The target is a DUF1508 domain-containing protein from Lactobacillus sp. KimC2, possibly just one domain of it, and the binder is a nanobody.

Target sequence: MTTKSKYLIQVTDSENNKVYFEREEKWRLYFSSALFIAKLFDTYEEAEKTAKVVKKSVRKTSKVEITYTKEEKC

Starting nanobody: QVQLVESGGGLVQAGGSLRLSCAASGSTDGNNDMGWYRQAPGKERELVAAISNGGITYYADSVKGRFTISRDNAKNTVYLQMNSLKPEDTAVYYCNFDLYRISGNEIRLKRYWGKGTPVTVSS

The site combines a hydrophobic patch around target Ala34 and helical Leu35, Phe36 and Ile37 with a strand, Thr67 to Glu71, leading into a charged tail. The nanobody's CDR1 and CDR2 gather around Phe36, while CDR3 pairs with the strand through backbone hydrogen bonds. Numbering is sequential along each chain, without an antibody scheme, and all substitutions are in the binder. The structures and binding effects are computed estimates that only experiments could confirm.

## Mutant 1: I107T/K110N

Binder Ile107 nestles among target Leu8, Leu35, Thr67 and Thr69 and pairs with the strand, while Lys110 touches target Cys74 and salt-bridges Glu72. Predicted affinity falls sharply relative to the start, and no reliable pose emerges. Losing hydrophobic bulk, the salt bridge or both could be responsible.

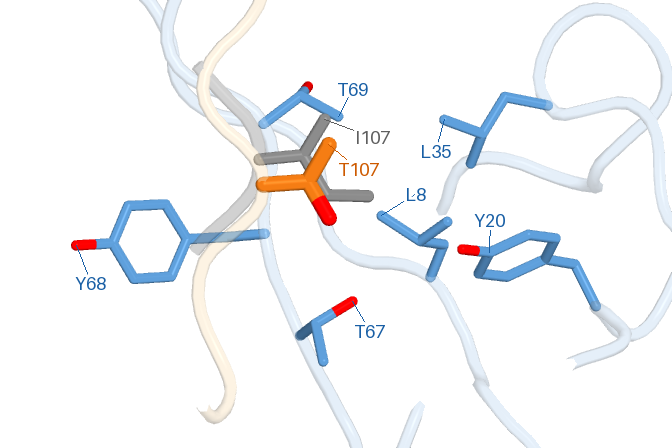
I107T near target Leu8 and Leu35, with the old side chain gray, the new one orange and target residues blue. Dashes in these pictures mark polar contacts in a single prediction; the text counts only contacts that most of the models share.

## Mutant 2: I51L/K110T

Binder Ile51 only grazes target Phe36, whereas Lys110 pairs with target Glu72. The mutant underperforms in silico, its placement uncertain. Removing a positive charge beside the glutamate is a plausible cause, though not isolated here.

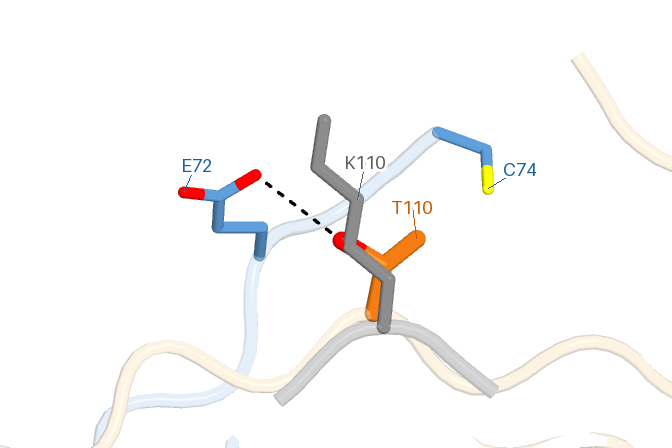
K110T beside target Glu72 and Cys74.

## Mutant 3: S52F/I56V/N105T/Y112M

Binder Ser52, Ile56, Asn105 and Tyr112 contact target Phe36, Ala34, Tyr68 and Cys74, respectively. The calculation strongly disfavors this set and yields no convincing complex. Phenylalanine may crowd the space serine occupies, but the other substitutions could contribute.

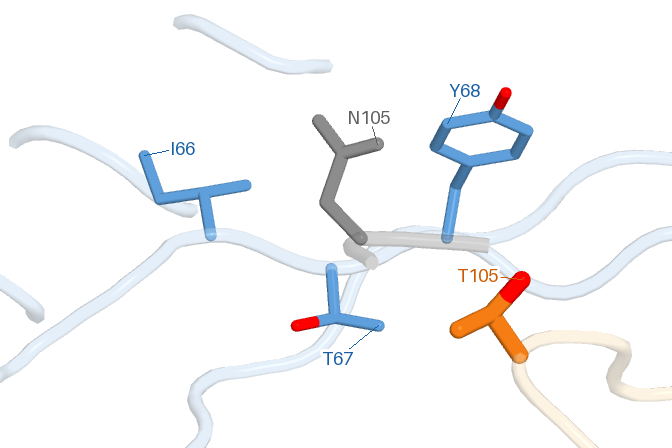
N105T overlaid on the earlier pose, near target Thr67 and Tyr68.

## Mutant 4: S52Y/I102M

Binder Ser52 rests against target Phe36, and Ile102 brushes target Gln10 and Tyr20. The pair is expected to reduce affinity greatly. The new contacts are unresolved, but a second setback with an aromatic at 52 suggests limited room there.

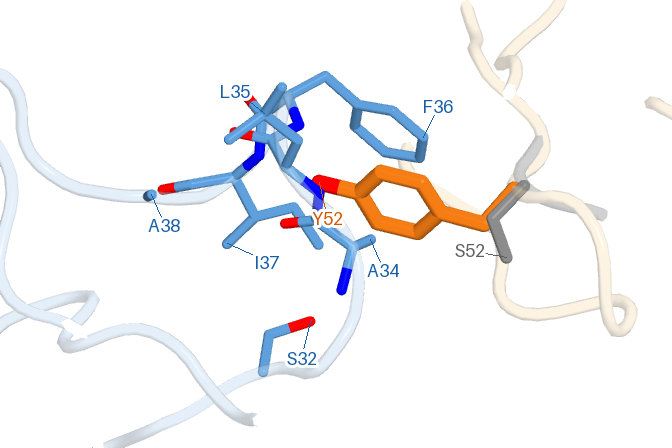
S52Y superimposed on the earlier pose, around target Ala34 to Ile37.

## Mutant 5: G104P/E106Y

Binder Gly104 lightly touches target Gln10, and Glu106 lies against target Tyr68. Predicted affinity drops steeply, with no dependable pose. Proline may restrict the backbone leading into the paired strand, although its effect cannot be separated from the tyrosine's.

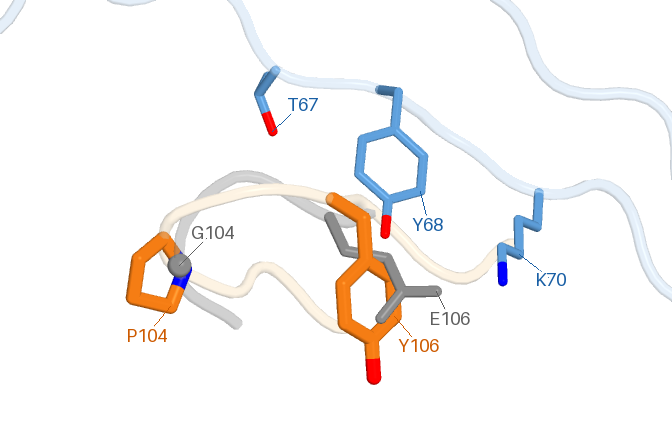
G104P/E106Y with target Thr67, Tyr68 and Lys70.

## Mutant 6: A50S/I56A

In CDR2, Ala50 meets target Phe36 and Ile56 covers target Ala34. This mutant is disfavored by the calculation and cannot be placed with confidence. Adding a hydroxyl while trimming an aliphatic side chain probably makes a poorer match for the hydrophobic patch.

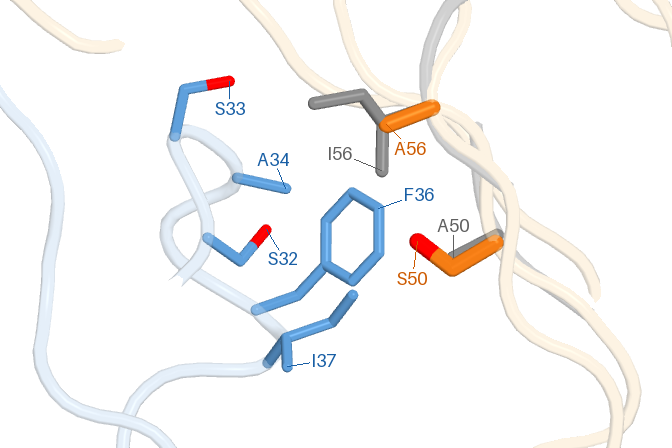
A50S/I56A laid onto the earlier pose, beside target Ala34 and Phe36.

## Mutant 7: S52T/Y100F/G104D/L109I

Binder Ser52 and Tyr100 contact target Phe36 and Leu35, respectively; Gly104 skims target Gln10, and Leu109 makes backbone hydrogen bonds with target Lys70 and Glu72. The combination badly underperforms in silico. With no trustworthy structure, contacts cannot explain why.

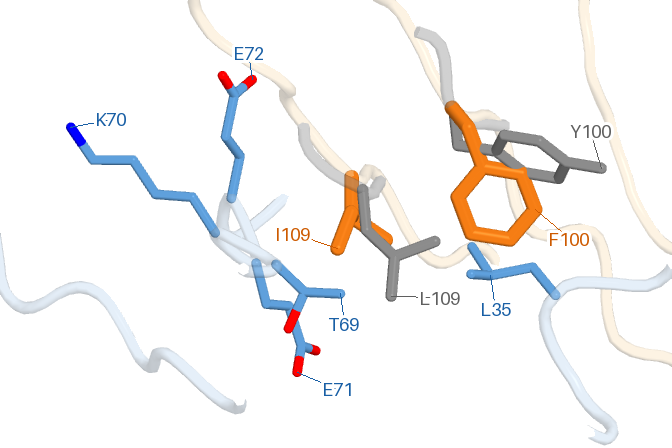
Y100F/L109I on the earlier pose, with target Leu35 and Lys70 to Glu72.

## Mutant 8: E106W/Y112F

Binder Glu106 leans on target Tyr68, and Tyr112 on target Cys74. Predicted affinity falls far below that of the running best, and the binding mode is unclear. Tryptophan may be too bulky beside the strand, or the lost tyrosine hydroxyl may matter.

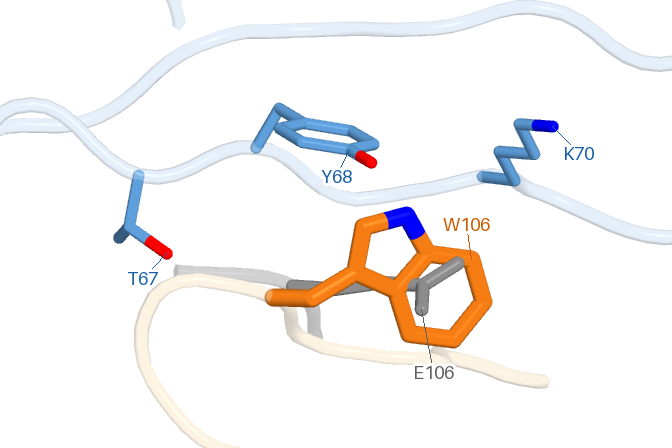
E106W near target Thr67, Tyr68 and Lys70.

## Mutant 9: A50F/I56F/L109H/R111K

Binder Ala50 and Ile56 sit on the hydrophobic patch, Leu109 pairs with the strand, and Arg111 contacts target Glu71. The calculation heavily disfavors the mutant, so the start remains the running best. No clear pose results; two new rings might overfill the CDR2 interface.

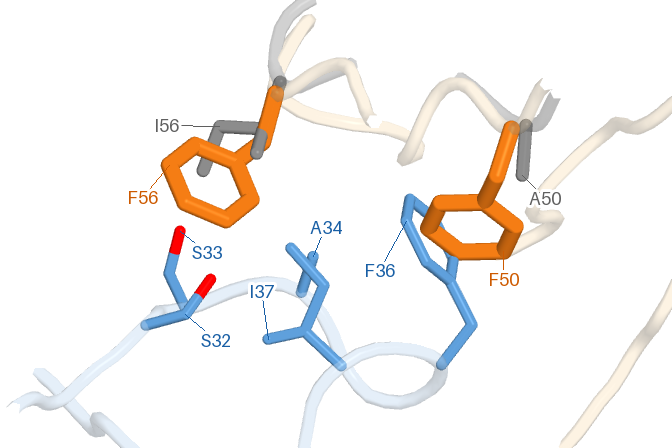
A50F/I56F overlaid on the earlier pose, near target Ala34 and Phe36.

## Mutant 10: D33S/I51L/L109F

Binder Asp33 sits against target Phe36, which Ile51 just reaches, and Leu109 holds target Lys70 and Glu72 through its backbone. Predicted affinity rises, and all three substitutions enter the running best.

Phe109 keeps those hydrogen bonds and adds packing against target Lys70 and Glu71, while binder Ile102 gains contact with target Leu35. Ser33 still meets Phe36, and Leu51 remains peripheral. The gain plausibly reflects a ring covering the aliphatic stems of charged side chains, removal of a carboxylate from the hydrophobic patch, or both.

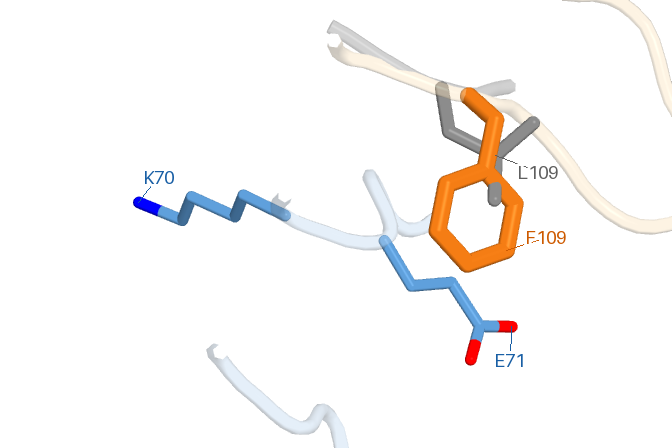
L109F alongside target Lys70 and Glu71.

## Mutant 11: I56V/R111K

Binder Ile56 contacts target Ala34, and Arg111 lies along target Glu71. This conservative pair outperforms the running best in silico and is carried forward. Val56 and Lys111 keep the same partners, so the contacts leave the gain unexplained. It does suggest that the setbacks in mutants 3 and 9 stem from their other substitutions.

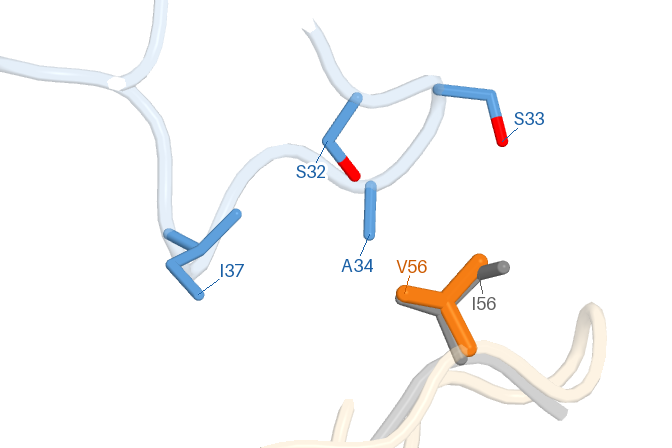
I56V near target Ser33, Ala34 and Ile37.

## Mutant 12: N31D/Y58D

Binder Asn31 grazes target Leu35, while Tyr58 spans target Phe36 and Ile37. Predicted affinity is essentially unchanged, and the running best stands. Asp31 stays marginal, and Asp58 retains Phe36 but loses Ile37, suggesting that the ring at 58 is dispensable.

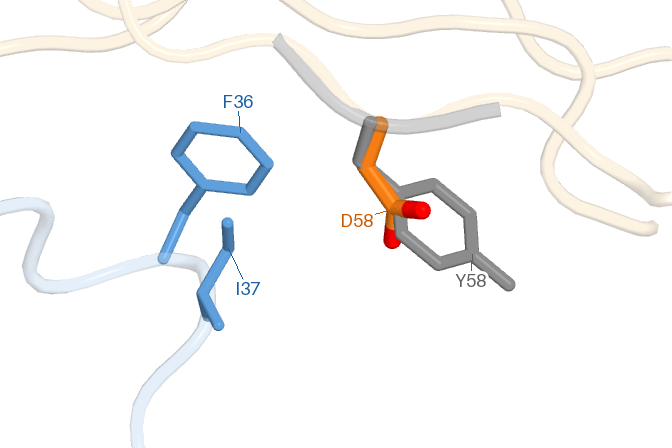
Y58D beside target Phe36 and Ile37.

## Mutant 13: N31D/T57P/Y58D/D98Q

The previous pair returns with substitutions at binder Thr57, which brushes target Phe36, and Asp98, which has no steady target contact. The calculation favors this set, making it the running best.

Pro57 lightly touches target Ile37, and Gln98 target Phe36. Asp31 and Asp58 behave as before, and binder Tyr100 loses a hydrogen bond to the Phe36 backbone. Comparison with mutant 12 points to T57P, D98Q or both, perhaps through a stiffer CDR2 or less charge near the patch.

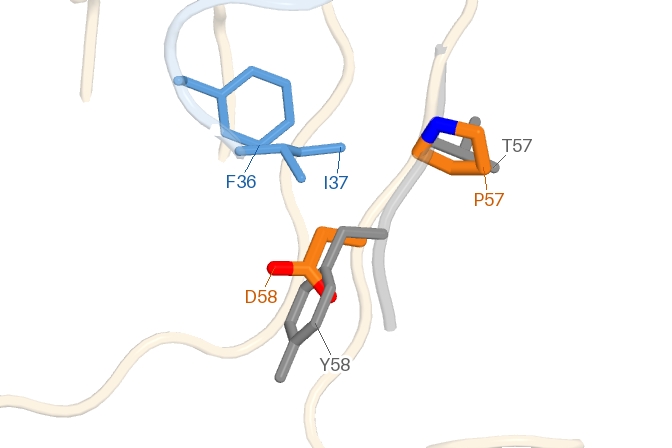
T57P/Y58D with target Phe36 and Ile37.

## Mutant 14: I107Y/F109L

Both binder residues pair with the strand, Ile107 also fitting against target Leu8, Leu35 and Thr67, and Phe109 against target Lys70 and Glu71. Predicted affinity plunges, leaving no credible pose. Since the starting complex accommodates Leu109, an oversized Tyr107 is the likelier cause.

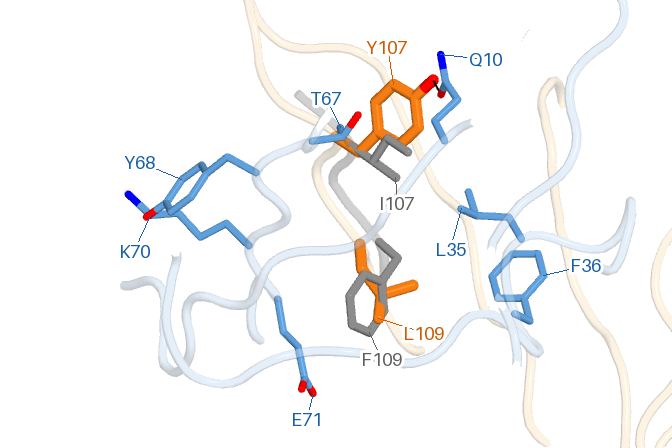
I107Y/F109L near target Leu35, Thr67, Lys70 and Glu71.

## Mutant 15: V56G/K111D

Binder Val56 covers target Ala34, and Lys111 adjoins target Glu71. These substitutions are expected to reduce affinity severely. The geometry is uncertain, but glycine presumably gives up packing, while aspartate could repel the glutamate.

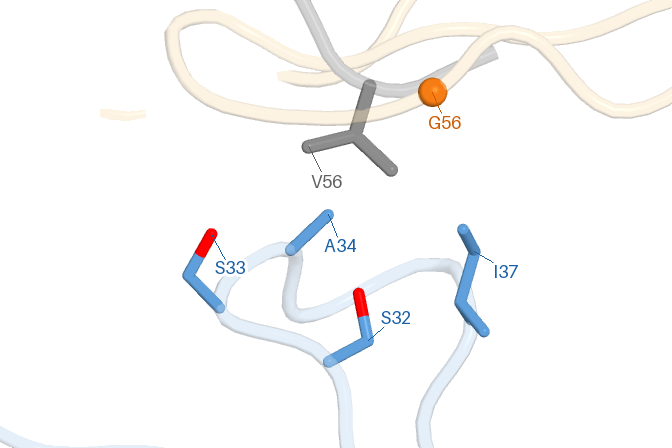
V56G mapped onto the earlier pose, near target Ala34 and Ile37.

## Mutant 16: V56Y/F109Y

Binder Val56 touches target Ala34, while Phe109 lies over target Lys70 and Glu71. In silico, the mutant underperforms the running best. Tyr56 additionally reaches target Ile37 and Tyr109 preserves the existing interactions, so lost contacts are not the explanation. Extra bulk or a partly buried hydroxyl may carry a cost.

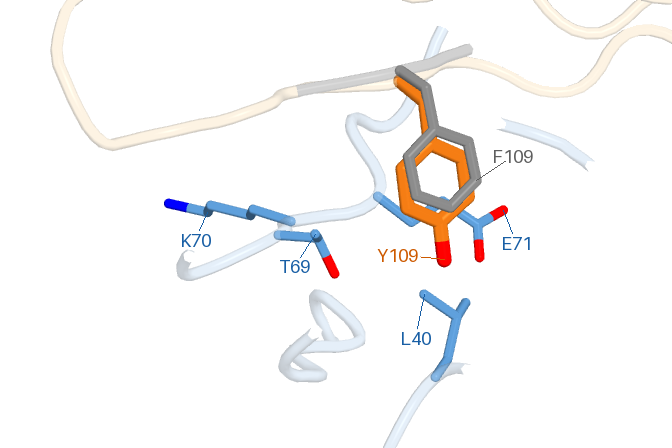
F109Y with target Leu40, Lys70 and Glu71.

## Mutant 17: Y100L/R101F/F109I

Binder Tyr100 contacts target Leu35 and Phe36, Arg101 salt-bridges target Glu72, and Phe109 lines the strand. The trio is strongly disfavored by the calculation, with no well-defined complex. Losing the charge pair or either original ring could account for this.

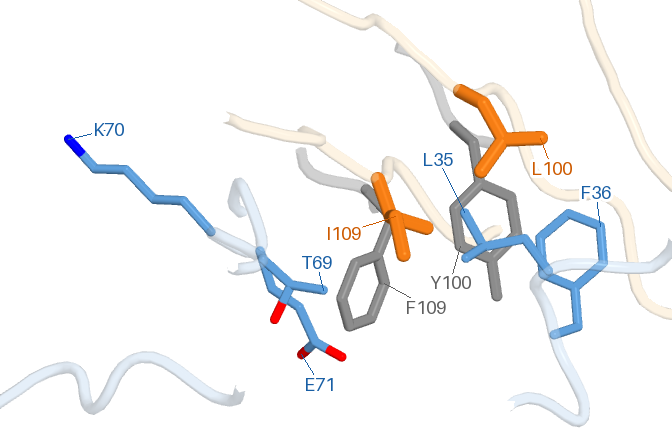
Y100L/F109I near target Leu35, Phe36, Lys70 and Glu71.

## What the target wants

The overall best is mutant 13, carrying N31D/D33S/I51L/I56V/T57P/Y58D/D98Q/L109F/R111K. It far outperforms the start in silico, with a moderately confident predicted interface.

Final nanobody: QVQLVESGGGLVQAGGSLRLSCAASGSTDGDNSMGWYRQAPGKERELVAALSNGGVPDYADSVKGRFTISRDNAKNTVYLQMNSLKPEDTAVYYCNFQLYRISGNEIRFKKYWGKGTPVTVSS

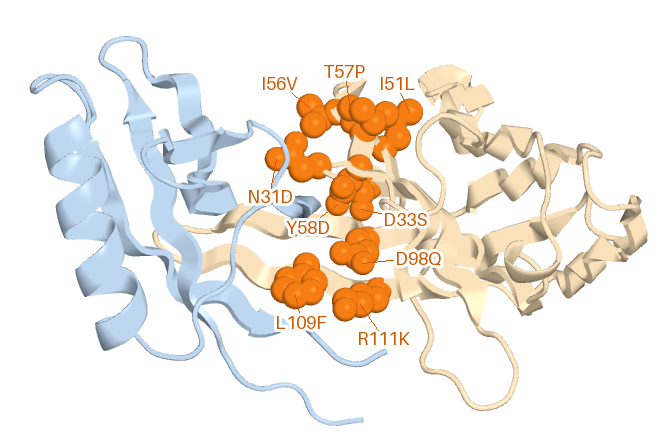
The final complex, with the target pale blue, the binder pale orange and side chains that differ from the start as orange spheres.

The predictions favor a CDR3 that pairs with the backbone of target Tyr68, Lys70 and Glu72. Binder Ile107 supplies a branched hydrophobic side chain for target Leu8 and Leu35, and Phe109 a nonpolar ring along the strand. Binder Tyr100 and Ile102 cover target Leu35, while positive side chains at 101, 108, 110 and 111 complement target Glu71 and Glu72. Around target Phe36 and Ala34, the favored designs have small, neutral residues at binder positions 33, 50 and 52 and a compact aliphatic one at 56, with Pro57 and Gln98 at the rim.

The calculations argue against aromatics at 50, 52 or 56, trimming 56 to alanine or glycine, and removing positive charge near the target's glutamates. Replacing binder Gly104, Glu106 or Ile107 also looks risky. Because every mutant combines substitutions, these preferences for individual positions remain inferences.